Designing a minibinder against a peroxidase

Target sequence (peroxidase): MPHIKTVELDEAAGELKDIYSKVVGERGKLSNILKIHSLLPKTMITHLDFYTSIMFNKAGIRRADAELVAILVSAANKCDYGVNHHSEALHFYWKDEEKVKQVARDFRKIDLTEKQNAMLEFAEKLTLYPGKMKEDDVVSLRENGFSDEEILSITLVTNYFNFVNRVANSLGVDFSEEEMKGYKY

Starting binder sequence: QDDDDIVDLDDPEDRKRLRKLLKKLKKFLKKNGYKKDAKTAEKMMKALDDISDEKFFDNLEDIVIDGKDDPDFLKILRKGNGKLFDQFMPI

Modelled complex:
Amino acid sequence: MPHIKTVELDEAAGELKDIYSKVVGERGKLSNILKIHSLLPKTMITHLDFYTSIMFNKAGIRRADAELVAILVSAANKCDYGVNHHSEALHFYWKDEEKVKQVARDFRKIDLTEKQNAMLEFAEKLTLYPGKMKEDDVVSLRENGFSDEEILSITLVTNYFNFVNRVANSLGVDFSEEEMKGYKY
Amino acid sequence: QDDDDIVDLDDPEDRKRLRKLLKKLKKFLKKNGYKKDAKTAEKMMKALDDISDEKFFDNLEDIVIDGKDDPDFLKILRKGNGKLFDQFMPI
């Protein structure tokens, strides 16, 4: 149960009912990270639109790398929801459960590409020490072969997962029953 | 206890379901003017026995990026493989 009131799908009226119908009609589900927005319904749509724009963009980083960033950020923020959810997602690509678990423990101990290591170093610093970011951090990404579009993508993806980690941690957002099917061990 | 939440390209039943989905996606993509994506779907169907998981999902990602705003595309993907749909559209 989250720490604030939420409006259930069958309780929704007015603007919220219309938004829920659109989200469920398009997605076939209503995740708890969207449902937490229910008291401010327009923020649900803007959240989903932003997510879609950064995660489905051919100019940005690929989804497997975005999931790698998500695990790193979630581990750094101690967000179990994020670690478990995105570990399942990365597993679809790697098919190596122990390697995926090691991302959250210490990504420097797994055999990642130089590009991936640079990306995760950037994401970790931005997550833990945002006030210490410098131009050299961006230069390092560029020197490892990232385009300016990809550097922007890494930045936005990192900060998006910081945003949802902090919403989940602060408001007690938990896994739904449907989400729990993906985390069964 | 089991891994039915994972799309497994080494599993003949998963390959059969994926081939069926790719056929439906190819038909939709061709009908709606996504010629490059339709060709990608065809190549994926032909290579399904040999393609790595990483390359398969990467190729499918390009198709999903182009189709993500079309409700009929999303319906085909969701009905064809719910786990794959949830992989790309987790929220």
């Amino acid at each position: 149960m989250p720490h604030i009131k939420t409006v259930e799908l069958d309780e929704a009226a007015g603007e919220l009912k219309d938004i829920y119908s659109k989200v469920v009609g398009e997605r076939g589900k209503l995740s708890n990270i969207l449902k937490i927005h229910s008291l401010l319904p327009k923020t649900m749509i803007t959240h989903l639109d932003f997510y879609t724009s950064i995660m489905f963009n051919k100019a940005g980083i690929r989804r497997a790398d975005a999931e790698l960033v998500a695990i790193l950020v979630s581990a750094a923020n101690k967000c179990d929801y994020g670690v478990n959810h995105h570990s399942e997602a990365l597993h679809f690509y790697w098919k190596d459960e122990e390697k995926v678990k090691q991302v959250a423990r210490d990504f420097r101990k797994i055999d990642l590409t130089e590009k991936q290591n640079a990306m995760l170093e950037f994401a970790e610093k931005l997550t833990l020490y945002p006030g210490k970011m410098k131009e050299d951090d961006v230069v390092s990404l560029r020197e490892n072969g990232f385009s300016d579009e990809e550097i922007l993508s890494i930045t936005l993806v990192t900060n998006y997962f910081n945003f949802v980690n902090r919403v989940a941690n602060s408001l007690g957002v938990d896994f739904s029953e449907e989400e729990m099917k993906g985390y069964k061990y | 206890q089991d891994d039915d939440d994972i799309v497994d390209l080494d599993d003949p039943e998963d390959r059969k379901r994926l081939r069926k989905l790719l056929k439906k996606l190819k038909k939709f993509l061709k009908k709606n003017g996504y010629k490059k994506d339709a060709k990608t779907a065809e190549k994926m169907m032909k290579a399904l026995d040999d393609i790595s998981d990483e390359k398969f999902f990467d190729n499918l990602e390009d198709i999903v990026i182009d189709g993500k705003d079309d409700p009929d595309f999303l319906k085909i993907l969701r009905k064809g493989n719910g786990k794959l749909f949830d992989q790309f559209m987790p929220i």

All structures and outcomes described here were computed, and none was measured in an experiment.

1. The first candidate combined E54L and D66W. In the starting binder, Glu54 had no steady contact with the target, while Asp66 formed a salt bridge with target Lys58. The candidate was predicted to bind far more weakly, so the starting binder remained the current lead. No reliable pose emerged. Tryptophan cannot form that salt bridge, though either change may have been responsible.

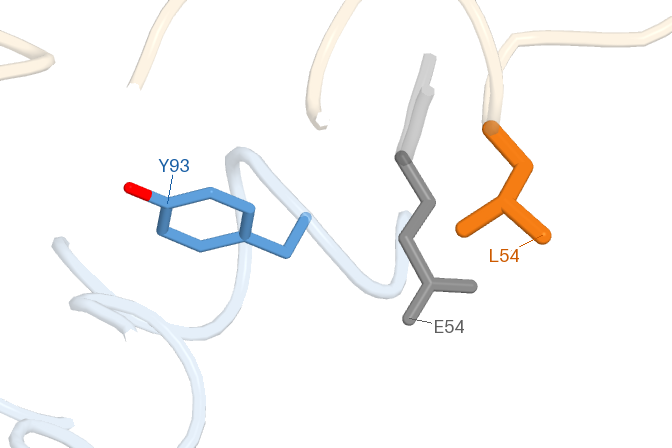
E54L near target Tyr93, overlaid on the earlier pose, with the old side chain gray, the new one orange and target residues blue. Throughout, dashed lines are the polar contacts of just the one model drawn; only those that persist from model to model count as bonds in the text.

2. Next came E54G and R78I. Glu54 made no lasting target contact, whereas Arg78 hydrogen-bonded to the backbone of target Glu26 and rested against Gly28. The calculation strongly disfavored the pair, which was dropped. The binder could not be placed with confidence. Glycine tends to loosen helices and isoleucine offers no side-chain hydrogen bond, so both were plausible causes.

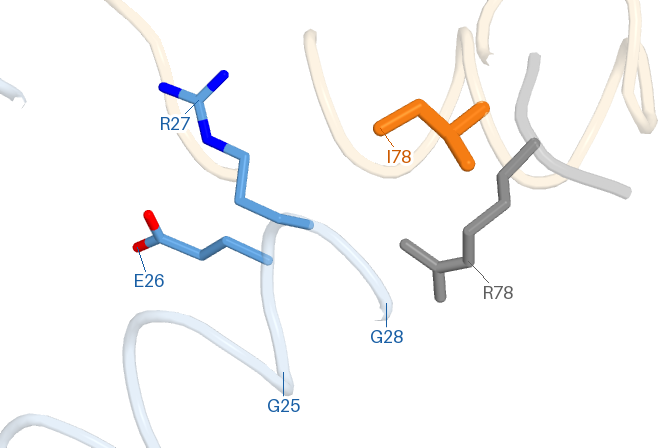
R78I overlaid on the earlier pose, beside target Gly25, Glu26, Arg27 and Gly28.

3. R78Q altered the same arginine, and F88Q replaced a ring that lay against target Phe56. Predicted binding was about the same, and the lead stood. Gln78 had no steady partner, and Gln88 lost Phe56 but kept the backbone hydrogen bond to target Arg63. Apparently neither original side chain was indispensable, although new contacts from binder Ile6 and Ile91 may have compensated.

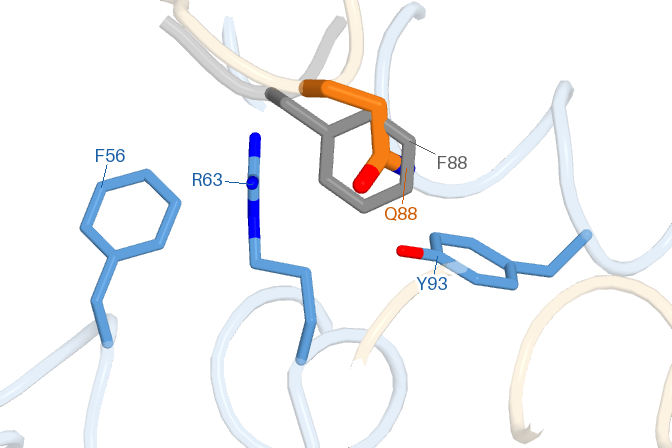
F88Q with target Phe56, Arg63 and Tyr93.

4. This candidate carried V7I and R78T. Binder Val7 touched target Phe92 and made a backbone hydrogen bond to Lys95, while Arg78 reached target Glu26 and Gly28. The modelled interaction got weaker, and neither change was kept. Ile7 held the hydrogen bond but left Phe92, Thr78 only grazed Glu26, and binder Ile6 lost target His91. A larger residue at position 7 may have seated that loop less well.

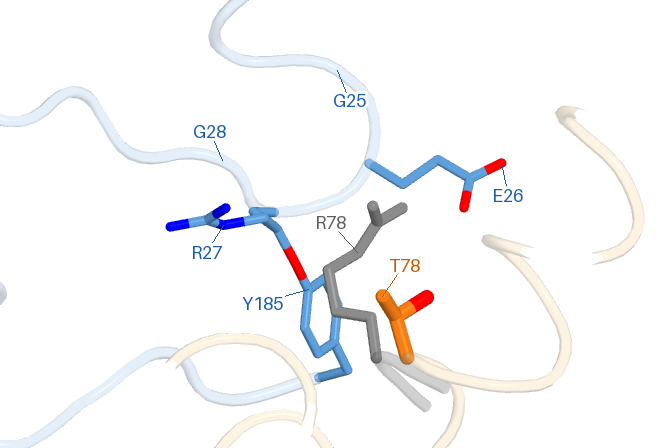
R78T with target Gly25 through Gly28 and Tyr185.

5. V64L enlarged a binder residue resting on target Phe56, and L74M replaced one that just brushed target Glu26. The calculation showed no clear preference, leaving the lead in place. Leu64 still met Phe56, Met74 found no regular partner, and binder Ile6 lost target His91 and Lys95. Phe56 seemed to accept either aliphatic side chain.

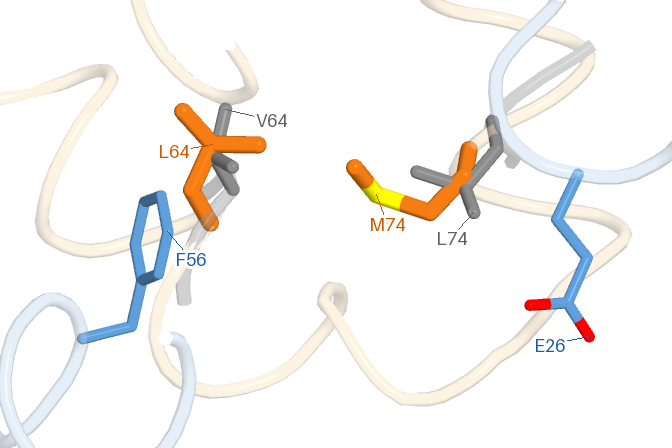
V64L and L74M with target Glu26 and Phe56.

6. R78K was paired with P90A. Arg78 contacted target Glu26 and Gly28, and Pro90, in the binder's tail, sat against target Tyr51. Much weaker binding was predicted, and the pair was set aside. There was no dependable pose to inspect. Since a candidate with Gln78 had been tolerated, losing the proline's rigidity and ring contact was a reasonable but untested explanation.

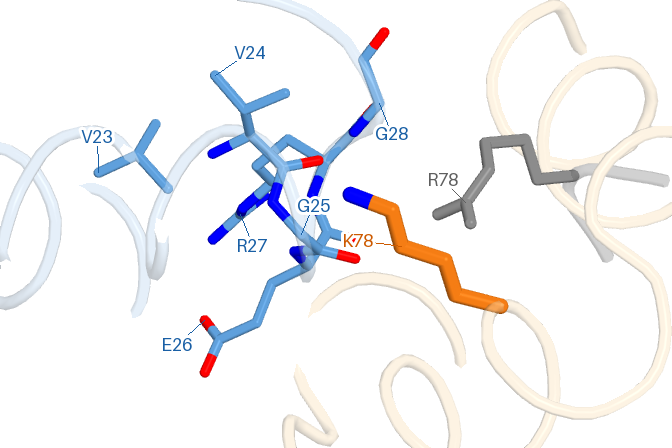
R78K laid onto the earlier pose, near target Val23 through Gly28.

7. E54Q neutralized a binder residue with no steady target contact, while K83E reversed the charge of one that lightly touched target Phe92. The modelled interaction was essentially unchanged, and the lead was retained. Gln54 remained unengaged and Glu83 still skimmed Phe92, suggesting that neither charge mattered much in this design.

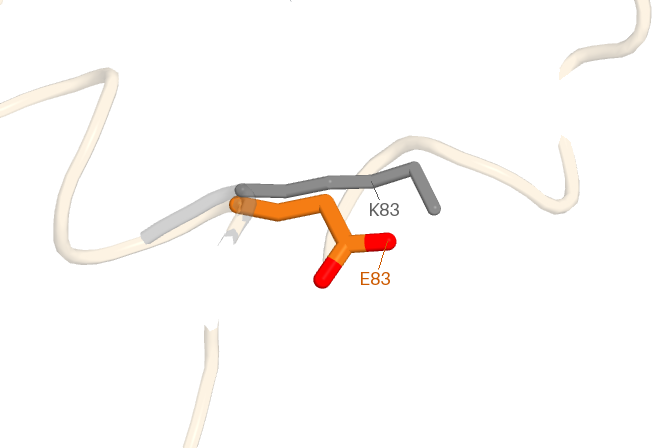
K83E, with no target residue close enough to be drawn.

8. The candidate with D5S and L74E changed two peripheral binder residues: Asp5 grazed target Lys181 and Gly182, and Leu74 grazed target Glu26. It was predicted to bind about as tightly as the lead and was not adopted. Ser5 had no consistent contact, and Glu74 stayed at the fringe of Glu26, probably too loosely engaged for the like charges to cost much.

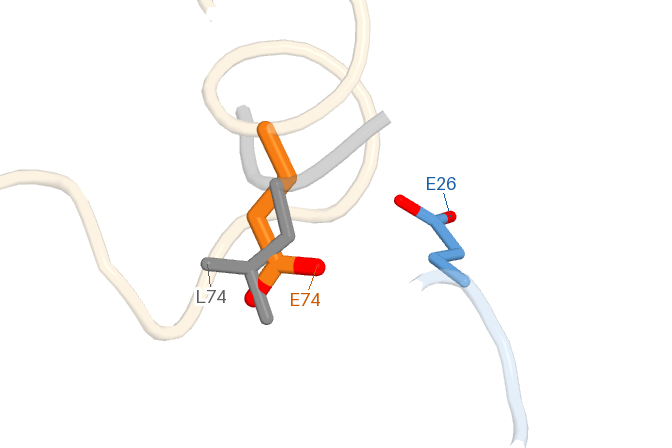
L74E beside target Glu26.

9. D8S and I91M were tried together. Asp8 had no steady partner, while the binder's terminal Ile91 nestled among target Ile33, Leu34, Leu48 and Tyr51. The calculation favored this candidate, and it became the current lead. Met91 traded Ile33 for target His47, Ser8 brushed target Lys95, and binder Ile6 gained target Phe92. Flexible methionine may have fitted the largely hydrophobic pocket better, though its effect was not separated from that of Ser8.

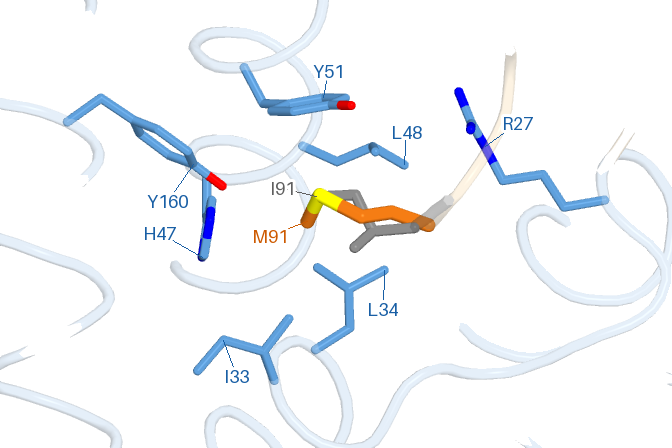
I91M among target Arg27, Ile33, Leu34, His47, Leu48, Tyr51 and Tyr160.

10. The new lead received F57A and Q87Y. Binder Phe57 lay against target Phe92 and Tyr93, while Gln87 touched target Ala89 and Phe92 and hydrogen-bonded to the Ala89 backbone. Predicted binding weakened, so both changes were discarded. Ala57 still reached both rings, but presumably covered less of them. Tyr87 kept a backbone hydrogen bond to target Arg63 and lost the bond to Ala89, while binder Glu53's predecessor, Asp53, lost its salt bridge to target Lys95.

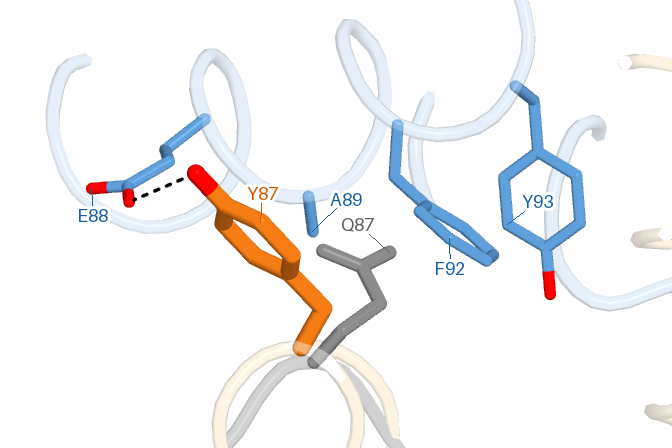
Q87Y with target Glu88, Ala89, Phe92 and Tyr93.

11. V7A shortened the valine touching target Phe92, and D62Q removed the charge from an aspartate that met target Lys58 and formed a salt bridge with Arg62. The candidate was disfavored by the calculation and not kept. Ala7 lost Phe92, and Gln62 retained only Lys58. Binder Glu54 picked up a salt bridge to Arg62, but this apparently did not offset the losses.

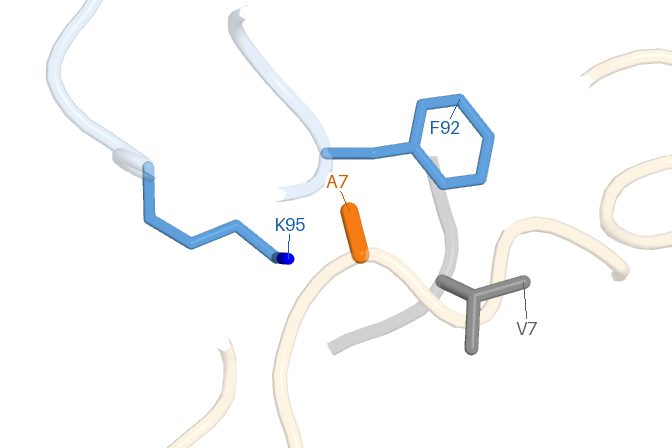
V7A beside target Phe92 and Lys95.

12. D58E and D66T changed binder aspartates that formed salt bridges with target Arg62 and Lys58, respectively. The modelled interaction became weaker, and the lead stayed. Glu58 kept only a backbone hydrogen bond to Arg62, and Thr66 made a hydrogen bond to Lys58, which gained binder Asp37 as a salt-bridge partner. The result at position 58 suggested that an acid's length could matter as well as its charge.

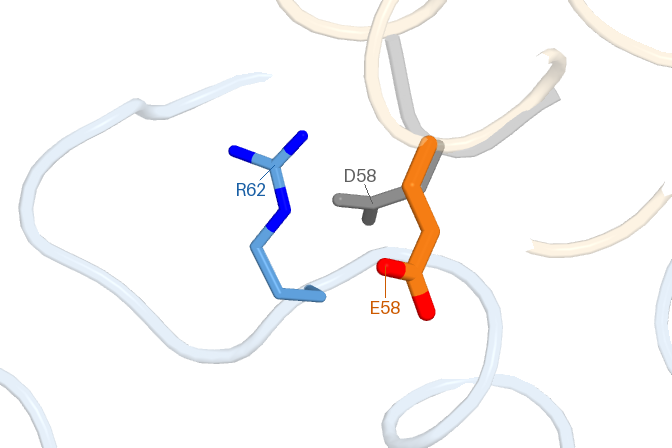
D58E next to target Arg62.

13. This candidate joined D4N with D86S. Binder Asp4 had no stable contact, whereas Asp86 formed a salt bridge with target Lys29. It was predicted to bind much more weakly and was dropped. No trustworthy pose was obtained. Loss of the charge pair next to the binder's tail was the likelier cause, but Asn4 could not be ruled out.

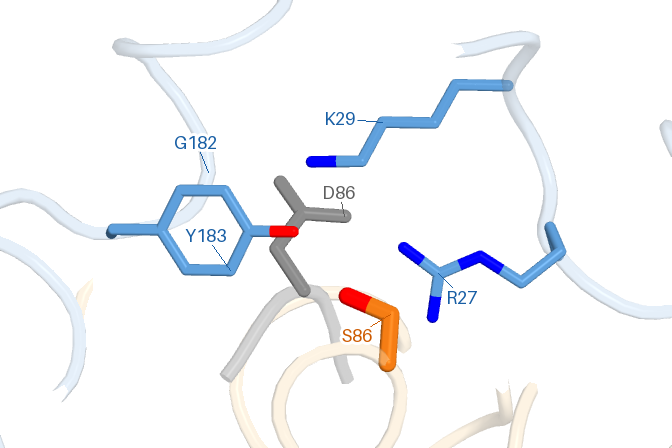
D86S with target Arg27, Lys29, Gly182 and Tyr183.

14. D3F replaced a binder loop residue with no steady contact, and D53E lengthened one that touched target Lys95 and formed a salt bridge with it. Tighter binding was predicted, making this the current lead. Phe3 settled against target Ser87, Glu88, His91, Glu97 and Tyr185, while Glu53 preserved the Lys95 contacts. The ring probably supplied the gain by covering new surface, although it was not tested alone.

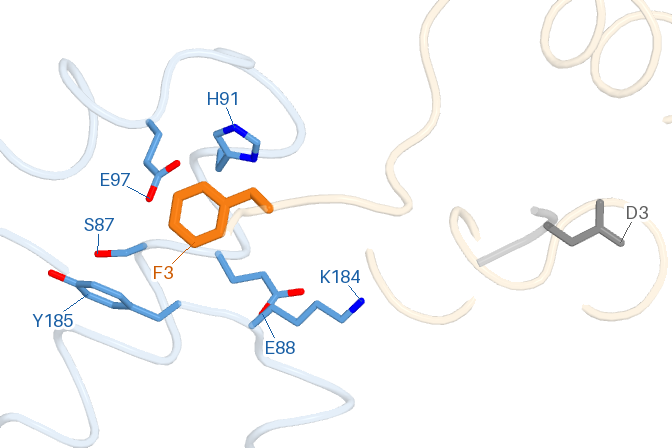
D3F with target Ser87, Glu88, His91, Glu97, Lys184 and Tyr185, the old binder laid onto the new pose.

15. Q1S and I6V each shortened a side chain near the binder's N-terminus. Gln1 had grazed target Glu97, and Ile6 had rested on target Phe92 and Lys95. The modelled interaction got stronger, and both changes were carried forward. Ser1 hydrogen-bonded to Glu97, and Val6 kept the same partners. Binder Asp2 gained a backbone hydrogen bond to Glu97 and a salt bridge to target Lys101, perhaps because the smaller residues let the loop lie closer.

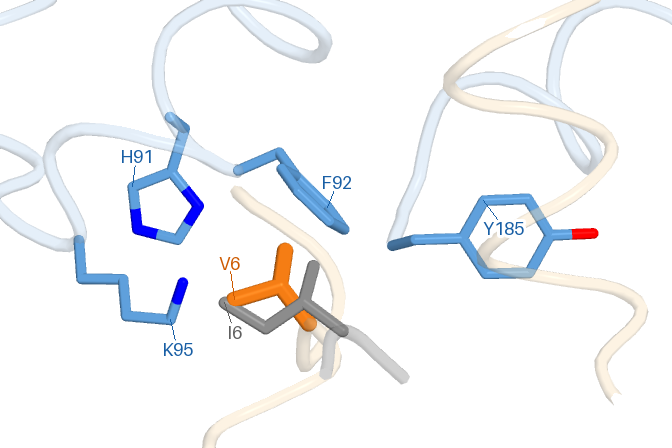
I6V with target His91, Phe92, Lys95 and Tyr185.

16. The next changes were K68I and K83R. Binder Lys68 lay against target Thr52 and Phe56, and Lys83 only skimmed target Tyr185. This candidate was predicted to bind more tightly and took over as the current lead. Ile68 kept both partners, Arg83 leaned on target Phe92, and binder Phe88 replaced Met89 against Phe56. Both changes made chemical sense, since isoleucine suits a nonpolar patch and arginine's flat guanidinium group can lie against an aromatic ring.

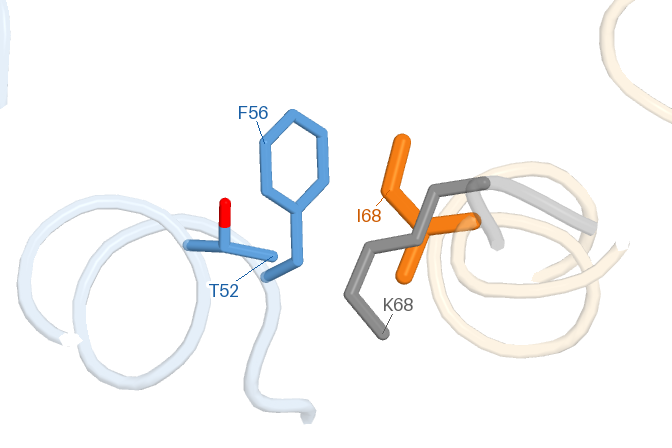
K68I against target Thr52 and Phe56.

17. S8P altered a serine in slight contact with target Lys95, and R83E replaced the arginine on target Phe92. The calculation disfavored the candidate by a wide margin, so the lead was unchanged. Neither new residue held a steady contact, and binder Asp2 lost its hydrogen bond to target Glu97 and its packing against Lys101. Glu83 had been tolerated in candidate 7, so proline may have distorted the N-terminal loop, though giving up the arginine's contact could also have contributed.

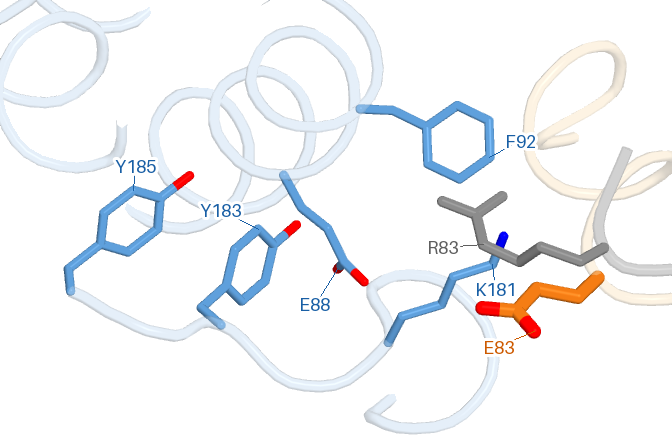
R83E with target Glu88, Phe92, Lys181, Tyr183 and Tyr185.

18. D66E was combined with R78H. Binder Asp66 formed a salt bridge with target Lys58, and Arg78 now only brushed target Val24, Gly25, Arg27 and Gly28. The modelled interaction got far weaker, and the pair was not adopted. Glu66 kept the salt bridge and His78 grazed Gly28, while binder Asp62 and Arg83 lost their packing against target Lys58 and Phe92, respectively. These modest shifts did not explain so large a drop.

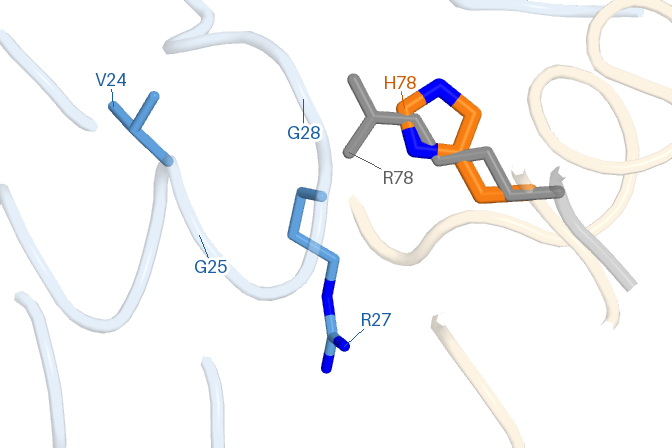
R78H near target Val24, Gly25, Arg27 and Gly28.

Candidate 16 was the best design overall. It carried Q1S, D3F, I6V, D8S, D53E, K68I, K83R and I91M, had a confidently modelled interface, and was predicted to bind far more tightly than the starting binder.

Final binder sequence: SDFDDVVSLDDPEDRKRLRKLLKKLKKFLKKNGYKKDAKTAEKMMKALDDISEEKFFDNLEDIVIDGIDDPDFLKILRKGNGRLFDQFMPM

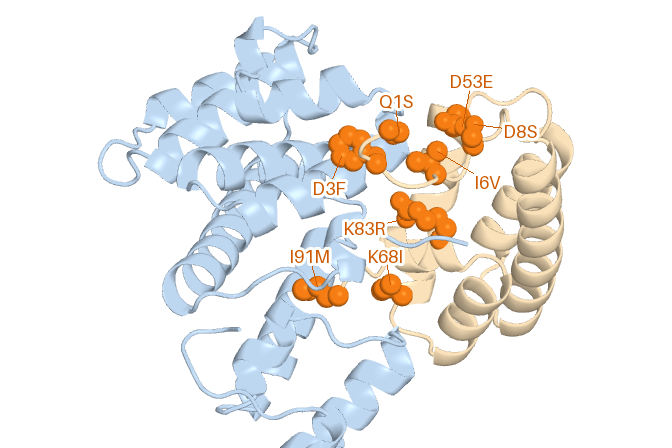
The final complex, with the target pale blue, the binder pale orange and side chains that differ from the start shown as orange spheres.

For this target, the predictions favored covering several nonpolar patches, although changes always came in pairs and single-residue preferences remain inferences. Target His91 and Phe92 were served by an aromatic ring at binder position 3, valines at 6 and 7, Phe57 and Arg83. Target Phe56 took aliphatic residues at binder positions 64, 65 and 68, and the surface around target Leu34 and Tyr51 suited a tail ending in Pro90 and Met91.

Around those patches, the predictions favored acids facing the target's basic residues: binder Asp2 at Lys101, Glu53 at Lys95, Asp58, Glu61 and Asp62 at Arg62, Asp66 at Lys58, and Asp86 at Lys29. Binder Ser1 and Gln87 added hydrogen bonds to target Glu97 and Ala89. The calculation disfavored candidates that removed or lengthened the aspartates at 58, 62, 66 or 86, resized Val7, introduced Pro8, or replaced Phe57, Gln87 or Pro90. Arg78 also looked safest left alone despite its faint contacts, since only the candidate with glutamine there held level.